A histidine on a helix marks one end of the binding site on this target, a bacterial Tir chaperone family protein. Beside it lie strands bearing leucines and tyrosines, edged by loops rich in aspartate. The binder is a helical miniprotein of 83 residues.

Target sequence: MVNDYLRRFASASELDVSPLDEDGYAEVSRGSAKVGVNVLEEHGVLLLLSRIMDVPKEEREGFYRRLLELNFLVTSDAAFAIDRDRDAVYLRAHRRLSGLDYEEFEDLLGKVAEVADEWDDRLAELFPRD

Starting binder: SKYSEAELEEAERKILEAAESGDEAGFAPLFVEFESQTDDDERGLRVLREAIEAIRKRDPSSPEVRSFIEEVKLMLARIRAAQ

The two are predicted to dock like this:
């Protein structure tokens, strides 16, 4: 099912898309961005993750504020989030697998890839690491 | 400072022992410690994949086994997205 959606997405978008592997993982590349597609059948969830950058060591409050502002206006159904254990920002989205159709899949994956590609370099320029 | 090779090998052994014994509660802190002590994401991926295989061997039809495997896949997802 998700493999069929990934094939249709690859054909329609011209992006580089891998098939699902045995762990339920696939990759989509758009420009500088890579989106991990994770099918979690036991949880009944599609999880999309794209690593954006490390949290900078300086100007952390301004950085956090900017992420919140982007979440309000730019990310739609996705959100920038911080993985505490890696101290890194990801763009993250999820959907229930139940009832998921291709249009919803295409819209979500396309949006995550687009936002990640646009903002990975822009955030790093605004908040350079050291 | 980061773990030596010997310390990383010991950490990996403990992670795999938790997987083999079905110790989900112990597994996560062990992997987080390992992850904090090395920058080698490929090594982390290998450990998690080995853990999944070890957990699967216990009883693949068990809901507890399937749930544990999915928690490990969530850890895997964060690292794979970073590569």
């Amino acid at each position: 099912m998700v493999n069929d959606y990934l094939r249709r997405f690859a054909s329609a978008s011209e992006l580089d898309v891998s098939p699902l592997d045995e762990d339920g993982y696939a990759e989509v590349s758009r420009g500088s961005a890579k989106v991990g597609v994770n099918v979690l059948e036991e949880h009944g969830v599609l999880l999309l993750l794209s690593r954006i950058m490390d949290v900078p060591k300086e100007e952390r409050e301004g950085f956090y504020r900017r992420l919140l502002e982007l979440n309000f206006l730019v990310t739609s159904d996705a959100a920038f989030a911080i993985d505490r254990d890696r101290d890194a920002v990801y763009l993250r989205a999820h959907r229930r697998l139940s009832g998921l159709d291709y249009e919803e899949f295409e819209d979500l994956l396309g949006k995550v890839a687009e936002v990640a590609d646009e903002w990975d370099d822009r955030l790093a320029e605004l908040f350079p690491r050291d | 400072s980061k773990y030596s090779e010997a310390e990383l090998e010991e950490a990996e052994r403990k992670i795999l022992e938790a997987a083999e014994s079905g110790d989900e509660a112990g597994f996560a802190p062990l992997f987080v410690e390992f992850e904090s002590q090395t920058d080698d994401d490929e090594r982390g991926l290998r450990v998690l994949r080995e853990a999944i295989e070890a957990i699967r061997k216990r009883d693949p039809s068990s809901p507890e086994v399937r749930s544990f495997i999915e928690e490990v896949k969530l850890m895997l997802a964060r690292i794979r997205a970073a590569q």

All structures and outcomes described here come from computer prediction, and none has been measured in the laboratory.

The binder's fourth helix makes most of the starting contacts, reaching from the target's Glu42 and His43, across Leu40 and Leu49, to Tyr25 and Tyr90. Each candidate is built from the best design so far, the incumbent, and compared with it. Replaced residues always belong to the binder, and the residues they touch belong to the target.

The first candidate carries R80W. Arg80, near the end of the fourth helix, forms salt bridges with Asp21 and Asp23, rests against Tyr25, and hydrogen-bonds through its backbone to Tyr25 and Lys34. The variant is predicted to bind less avidly than the incumbent. Tryptophan keeps only the packing on Tyr25, which in this setting apparently cannot make up for the lost polar contacts.

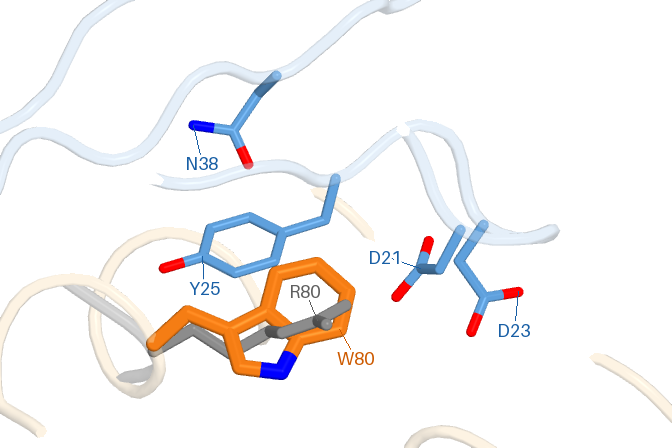
R80W beside the target's Asp21, Asp23 and Tyr25, with the old side chain gray, the new one orange and target residues blue. The close-ups each come from a single predicted structure, whose polar contacts are dashed; the text follows the consensus of the predictions, so the two can differ.

Next come R66M, A77R and R78S, all on the fourth helix. Arg66 pairs with Glu42, Ala77 grazes Asn38 and Leu49, and Arg78 pairs with Asp83 while lying near the like-charged Arg86. The prediction is a large setback. No reliable binding pose emerges. Removing two salt bridges and putting a bulky charge near Leu49 could each do harm, but their effects cannot be separated.

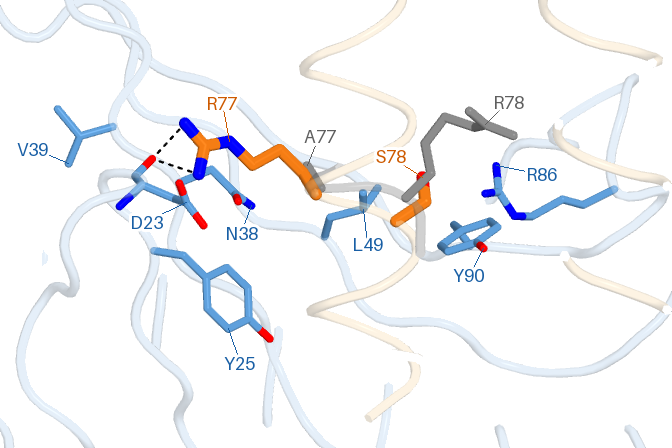
A77R and R78S with the target's Asn38, Leu49, Arg86 and Tyr90.

R56K alters a third-helix arginine that has no lasting contact with the target. The binder is predicted to end up binding about as well as before. Lysine keeps the charge and likewise stays clear of the target, so there is little to gain or lose.

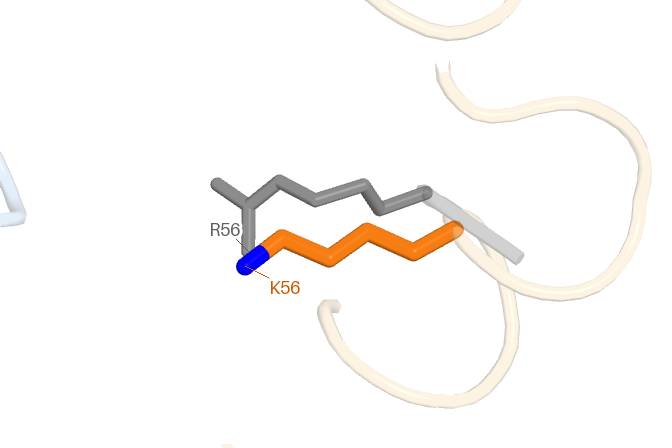
R56K, with no target residue near enough to be drawn.

K73R and R78K exchange two basic side chains. Lys73 leans on Asp23, while Arg78 has its salt bridge to Asp83 and a backbone hydrogen bond to Tyr90. The modelled complex is tighter, and this candidate becomes the incumbent. Arg73 hydrogen-bonds to the backbone of Asp23 and Val39, lies against Leu40 and pairs with Glu42. Lys78 keeps Asp83, adds packing on Tyr90 and is no longer close to Arg86, although the binder's Asp41 loses its salt bridge to that residue. Arginine's ability to donate several hydrogen bonds at once plausibly helps at position 73, but the gain belongs to the pair.

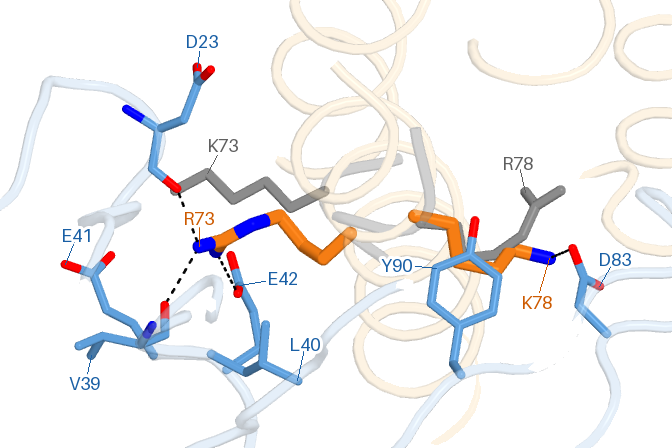
K73R and R78K among the target's Asp23, Val39, Leu40, Glu42, Asp83 and Tyr90.

L74I and A77I place two isoleucines mid-helix, where Leu74 now only brushes Leu47 and Leu49 and Ala77 sits against Asn38. The pair is predicted to be strongly affinity-reducing. Ile74 makes no lasting contact, Ile77 presses on Asn38, Leu40 and Leu47, and the binder's Lys78 loses its backbone bond to Tyr90. Extra bulk at position 77 may prop the helix away from the target's strands.

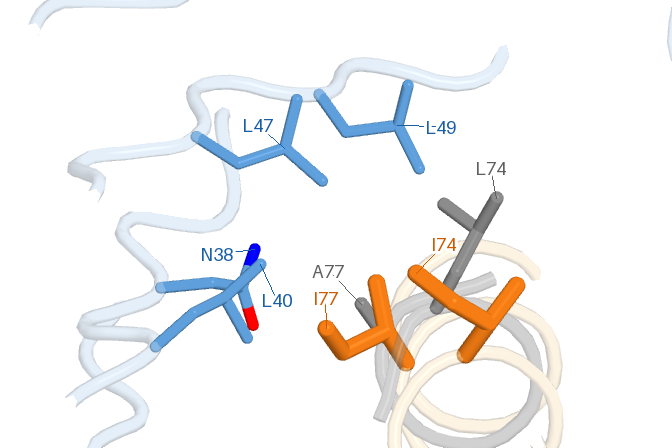
L74I and A77I facing the target's Asn38, Leu40, Leu47 and Leu49.

E70F replaces a glutamate that touches and hydrogen-bonds to His43. Built from the incumbent, this variant is predicted to be the stronger binder and takes its place. Phe70 packs against both Leu40 and His43. The binder's Ile69 shifts from Glu42 to His43, and its Ala81 settles against Leu49. An aromatic ring probably suits this spot because it covers a leucine and a histidine together while removing negative charge near the target's Glu42.

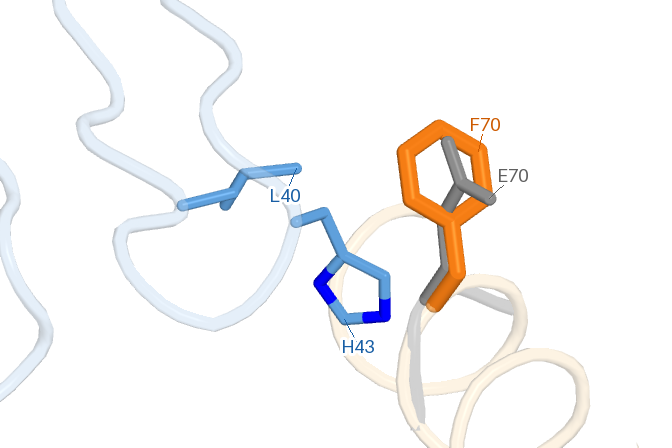
E70F with the target's Leu40 and His43.

K78R restores the original arginine where Lys78 now pairs with both Asp83 and Asp85 and packs on Tyr90. The variant is expected to bind about as well as the incumbent, which stays. Arginine retains Asp83 and Tyr90, gives up Asp85 and again approaches Arg86. Either basic residue seems to serve, which hints that K73R supplied most of the earlier paired gain.

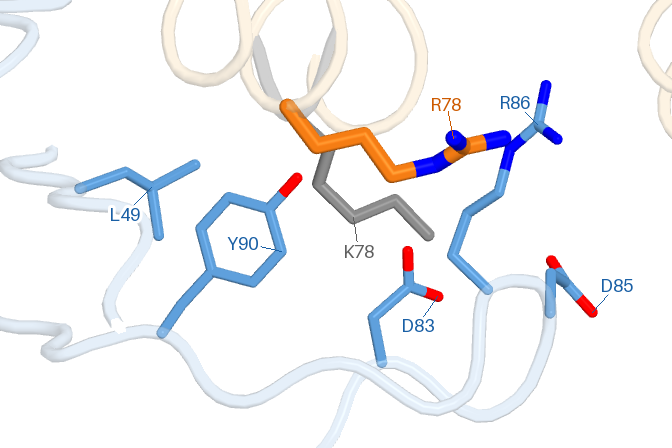
K78R near the target's Asp83, Asp85, Arg86 and Tyr90.

Another candidate combines R56K, R73N and L74R. In this incumbent Arg56 reaches Glu42, Arg73 holds the backbone of Asp23 and Val39, and Leu74 lightly meets Leu47 and Leu49. In sum, the prediction is a severe setback. Lys56 preserves its salt bridge, but Asn73 keeps only a contact with Leu40, and Arg74 comes close to the positively charged Arg92. Lost hydrogen bonds and charge repulsion are both plausible causes.

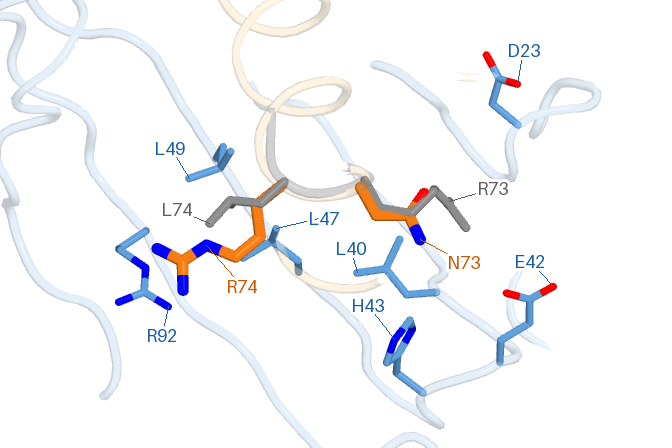
R73N and L74R with the target's Asp23, Leu40, Leu47, Leu49 and Arg92.

F70L and R80Y act on opposite ends of the site, where Phe70 covers Leu40 and His43 and Arg80 pairs with Asp21 and Asp23. The binder is expected to end up binding worse. Leu70 reaches only His43. Tyr80 packs on Asp23 and Tyr25 and hydrogen-bonds to Asp23 and Lys34, but cannot form salt bridges. Uncovering Leu40 may be costly, though either replacement could be responsible.

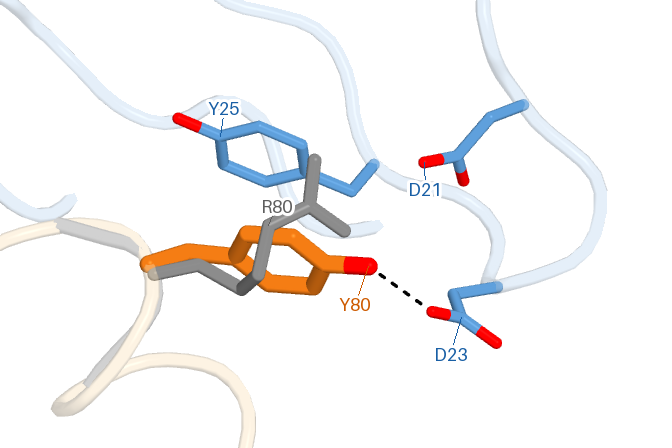
R80Y beside the target's Asp21, Asp23 and Tyr25.

R73N and K78E remove two positive charges, one gripping the target's backbone at Asp23 and Val39, the other pairing with Asp83 and Asp85. The computed complex is less tight than the incumbent's. Asn73 touches Leu40 and hydrogen-bonds to His43, but loses the backbone grip. Glu78 finds a salt bridge with Arg86 at the price of sitting beside Asp83. In this mostly acidic loop region, one favorable pairing may not offset the repulsion and the other losses.

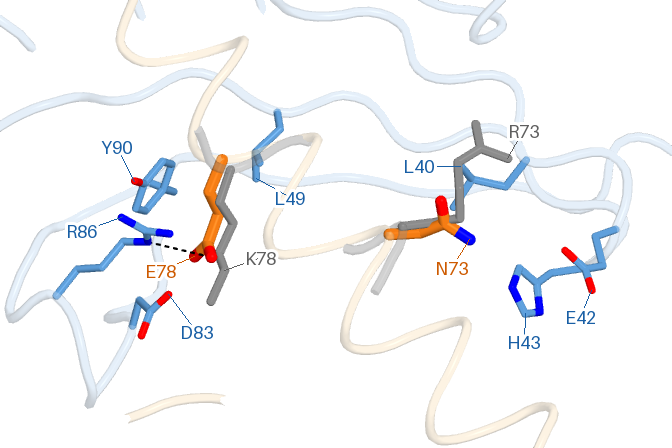
R73N and K78E with the target's Leu40, His43, Asp83 and Arg86.

F70Y, L76R and A81V arrive together. Phe70 lies on Leu40 and His43, Leu76 on Asp23, and Ala81 on Leu49 and Tyr90. The set is predicted to be affinity-neutral and is not kept. Tyr70 preserves the ring's packing and adds hydrogen bonds to Arg92 and His94, Arg76 pairs with Asp23, and Val81 extends to Lys34, Val35 and Gly36. Meanwhile the binder's Arg49 leaves Asp23 and its Lys78 loses Asp85, so gains and losses may cancel.

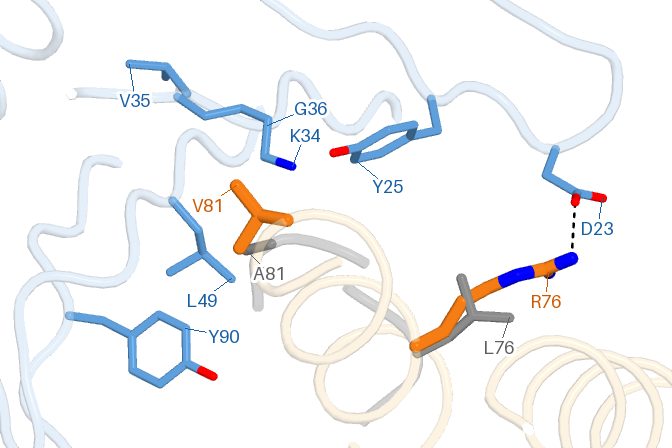
L76R and A81V with the target's Asp23, Lys34, Val35, Gly36, Leu49 and Tyr90.

L74I and R80K are conservative replacements, of a leucine skimming Leu47 and Leu49 and an arginine paired with Asp21 and Asp23. The variant is computed to be neither stronger nor weaker, and the incumbent stays. Lys80 keeps both salt bridges and the packing on Tyr25, while Ile74 just reaches Leu47. That L74I is tolerated here points to A77I as the likelier problem in the double-isoleucine candidate.

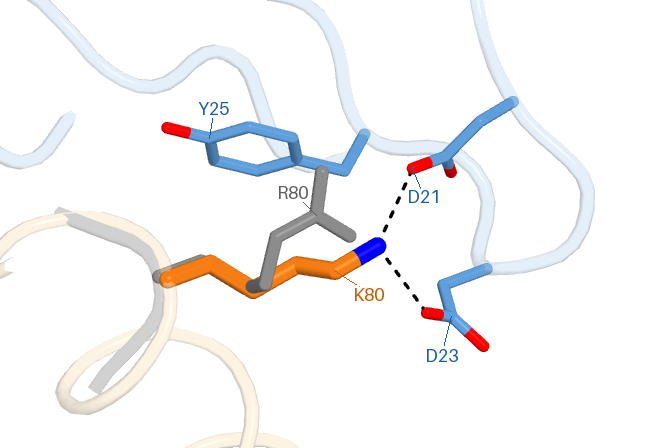
R80K near the target's Asp21, Asp23 and Tyr25.

R66S is then combined with K78R. Arg66 hydrogen-bonds to the backbone of Glu42 and, through its own backbone, to His43, while Lys78 pairs with Asp83 and Asp85. The variant is predicted to bind about as avidly as the incumbent and is set aside. Ser66 keeps the bond to His43, which needs no particular side chain, and Arg78 holds Asp83 as before. The long side chain at position 66 appears dispensable here.

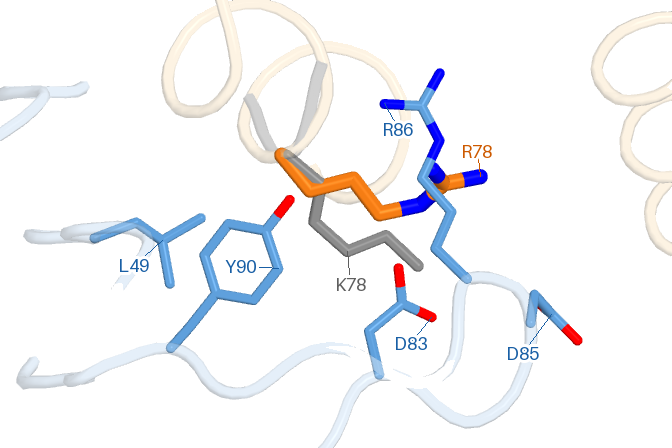
K78R with the target's Asp83, Asp85, Arg86 and Tyr90.

A77L enlarges an alanine that makes only glancing contact with Asn38, Leu47 and Leu49. The predicted result is a setback. Leu77 packs against Tyr25, Asn38 and Leu40, so the added contacts do not themselves explain the loss. Arginine, isoleucine and now leucine at this position have all appeared in poorer candidates, suggesting that a small residue lets the helix sit properly.

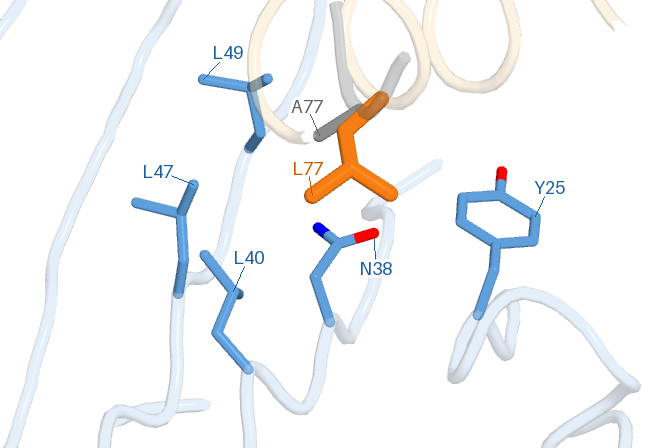
A77L facing the target's Tyr25, Asn38, Leu40, Leu47 and Leu49.

E35K and A81R add positive charge. Glu35, on the second helix, pairs with Arg86, and Ala81 nestles against Leu49 and Tyr90. The binder is predicted to end up binding far worse. It finds no dependable pose, so any explanation is tentative. Lys35 would face a like charge, and Arg81 would have to fit a largely nonpolar spot near the target's Lys34 and Arg51.

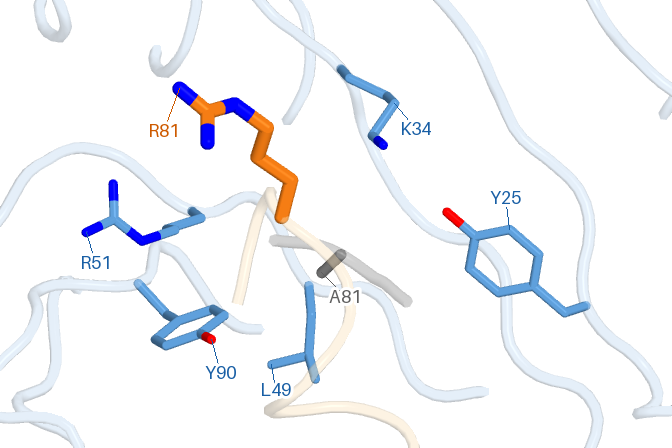
A81R laid onto the incumbent's pose, with the target's Lys34, Leu49, Arg51 and Tyr90.

L74I, L76M and R80W form the next candidate. Leu74 skims Leu47 and Leu49, Leu76 rests on Asp23, and Arg80 touches Tyr25 and pairs with Asp21 and Asp23. The modelled complex is tighter, and all three replacements are carried forward. Trp80 packs on Asp23 as well as Tyr25, and its backbone hydrogen-bonds to Lys34. Ile74 and Met76 hardly touch the target, and the binder's Lys78 loses contact with Tyr90. R80W alone fared worse in the starting design, so its value seems to depend on its surroundings. Changed neighbors may let the ring lie better, but the contacts do not settle which replacement deserves credit.

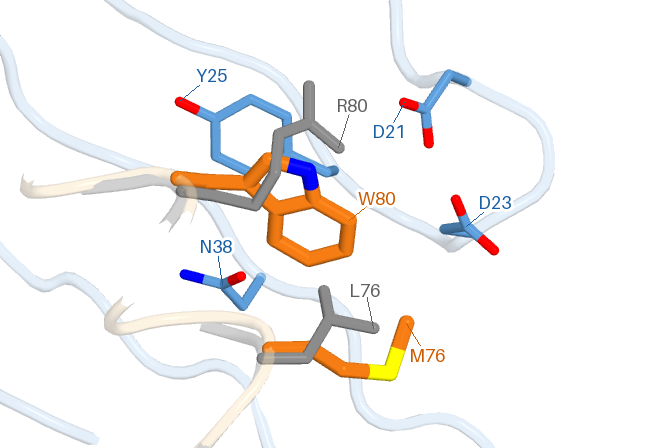
L76M and R80W beside the target's Asp21, Asp23 and Tyr25.

This candidate is the best overall, carrying E70F, K73R, L74I, L76M, R78K and R80W. Its interface is modelled with confidence, and it is predicted to bind far better than the starting design.

Final binder: SKYSEAELEEAERKILEAAESGDEAGFAPLFVEFESQTDDDERGLRVLREAIEAIRKRDPSSPEVRSFIFEVRIMMAKIWAAQ

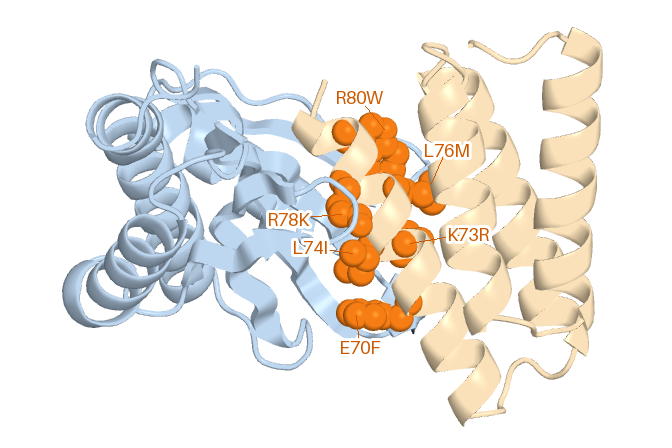
The whole final complex, with the target pale blue, the binder pale orange and the side chains that differ from the start as orange spheres.

The predictions favor a binder whose fourth helix lies close across the target's strands, with anchors at both ends. At binder position 70 they favor an aromatic ring over the target's Leu40 and His43, and at 73 an arginine that can reach the backbone of Asp23 and Val39. Position 78 suits lysine or arginine facing Asp83. Position 80 should cover Tyr25, either with a basic residue that also pairs with Asp21 and Asp23 or, in the context of the final design, with tryptophan.

Between these anchors, the predictions favor alanine at binder position 77, a nonpolar residue at 74 and a small one at 81. Around the edge, the final binder's Glu35, Arg49 and Arg56 pair with the target's Arg86, Asp23 and Glu42. The clearest thing to avoid is bulk at 77. On evidence from combined replacements only, the predictions also disfavor shortening Arg73, reversing the charge at 35 or 78, and placing arginine at 74 or 81, where the target has positive charges of its own nearby.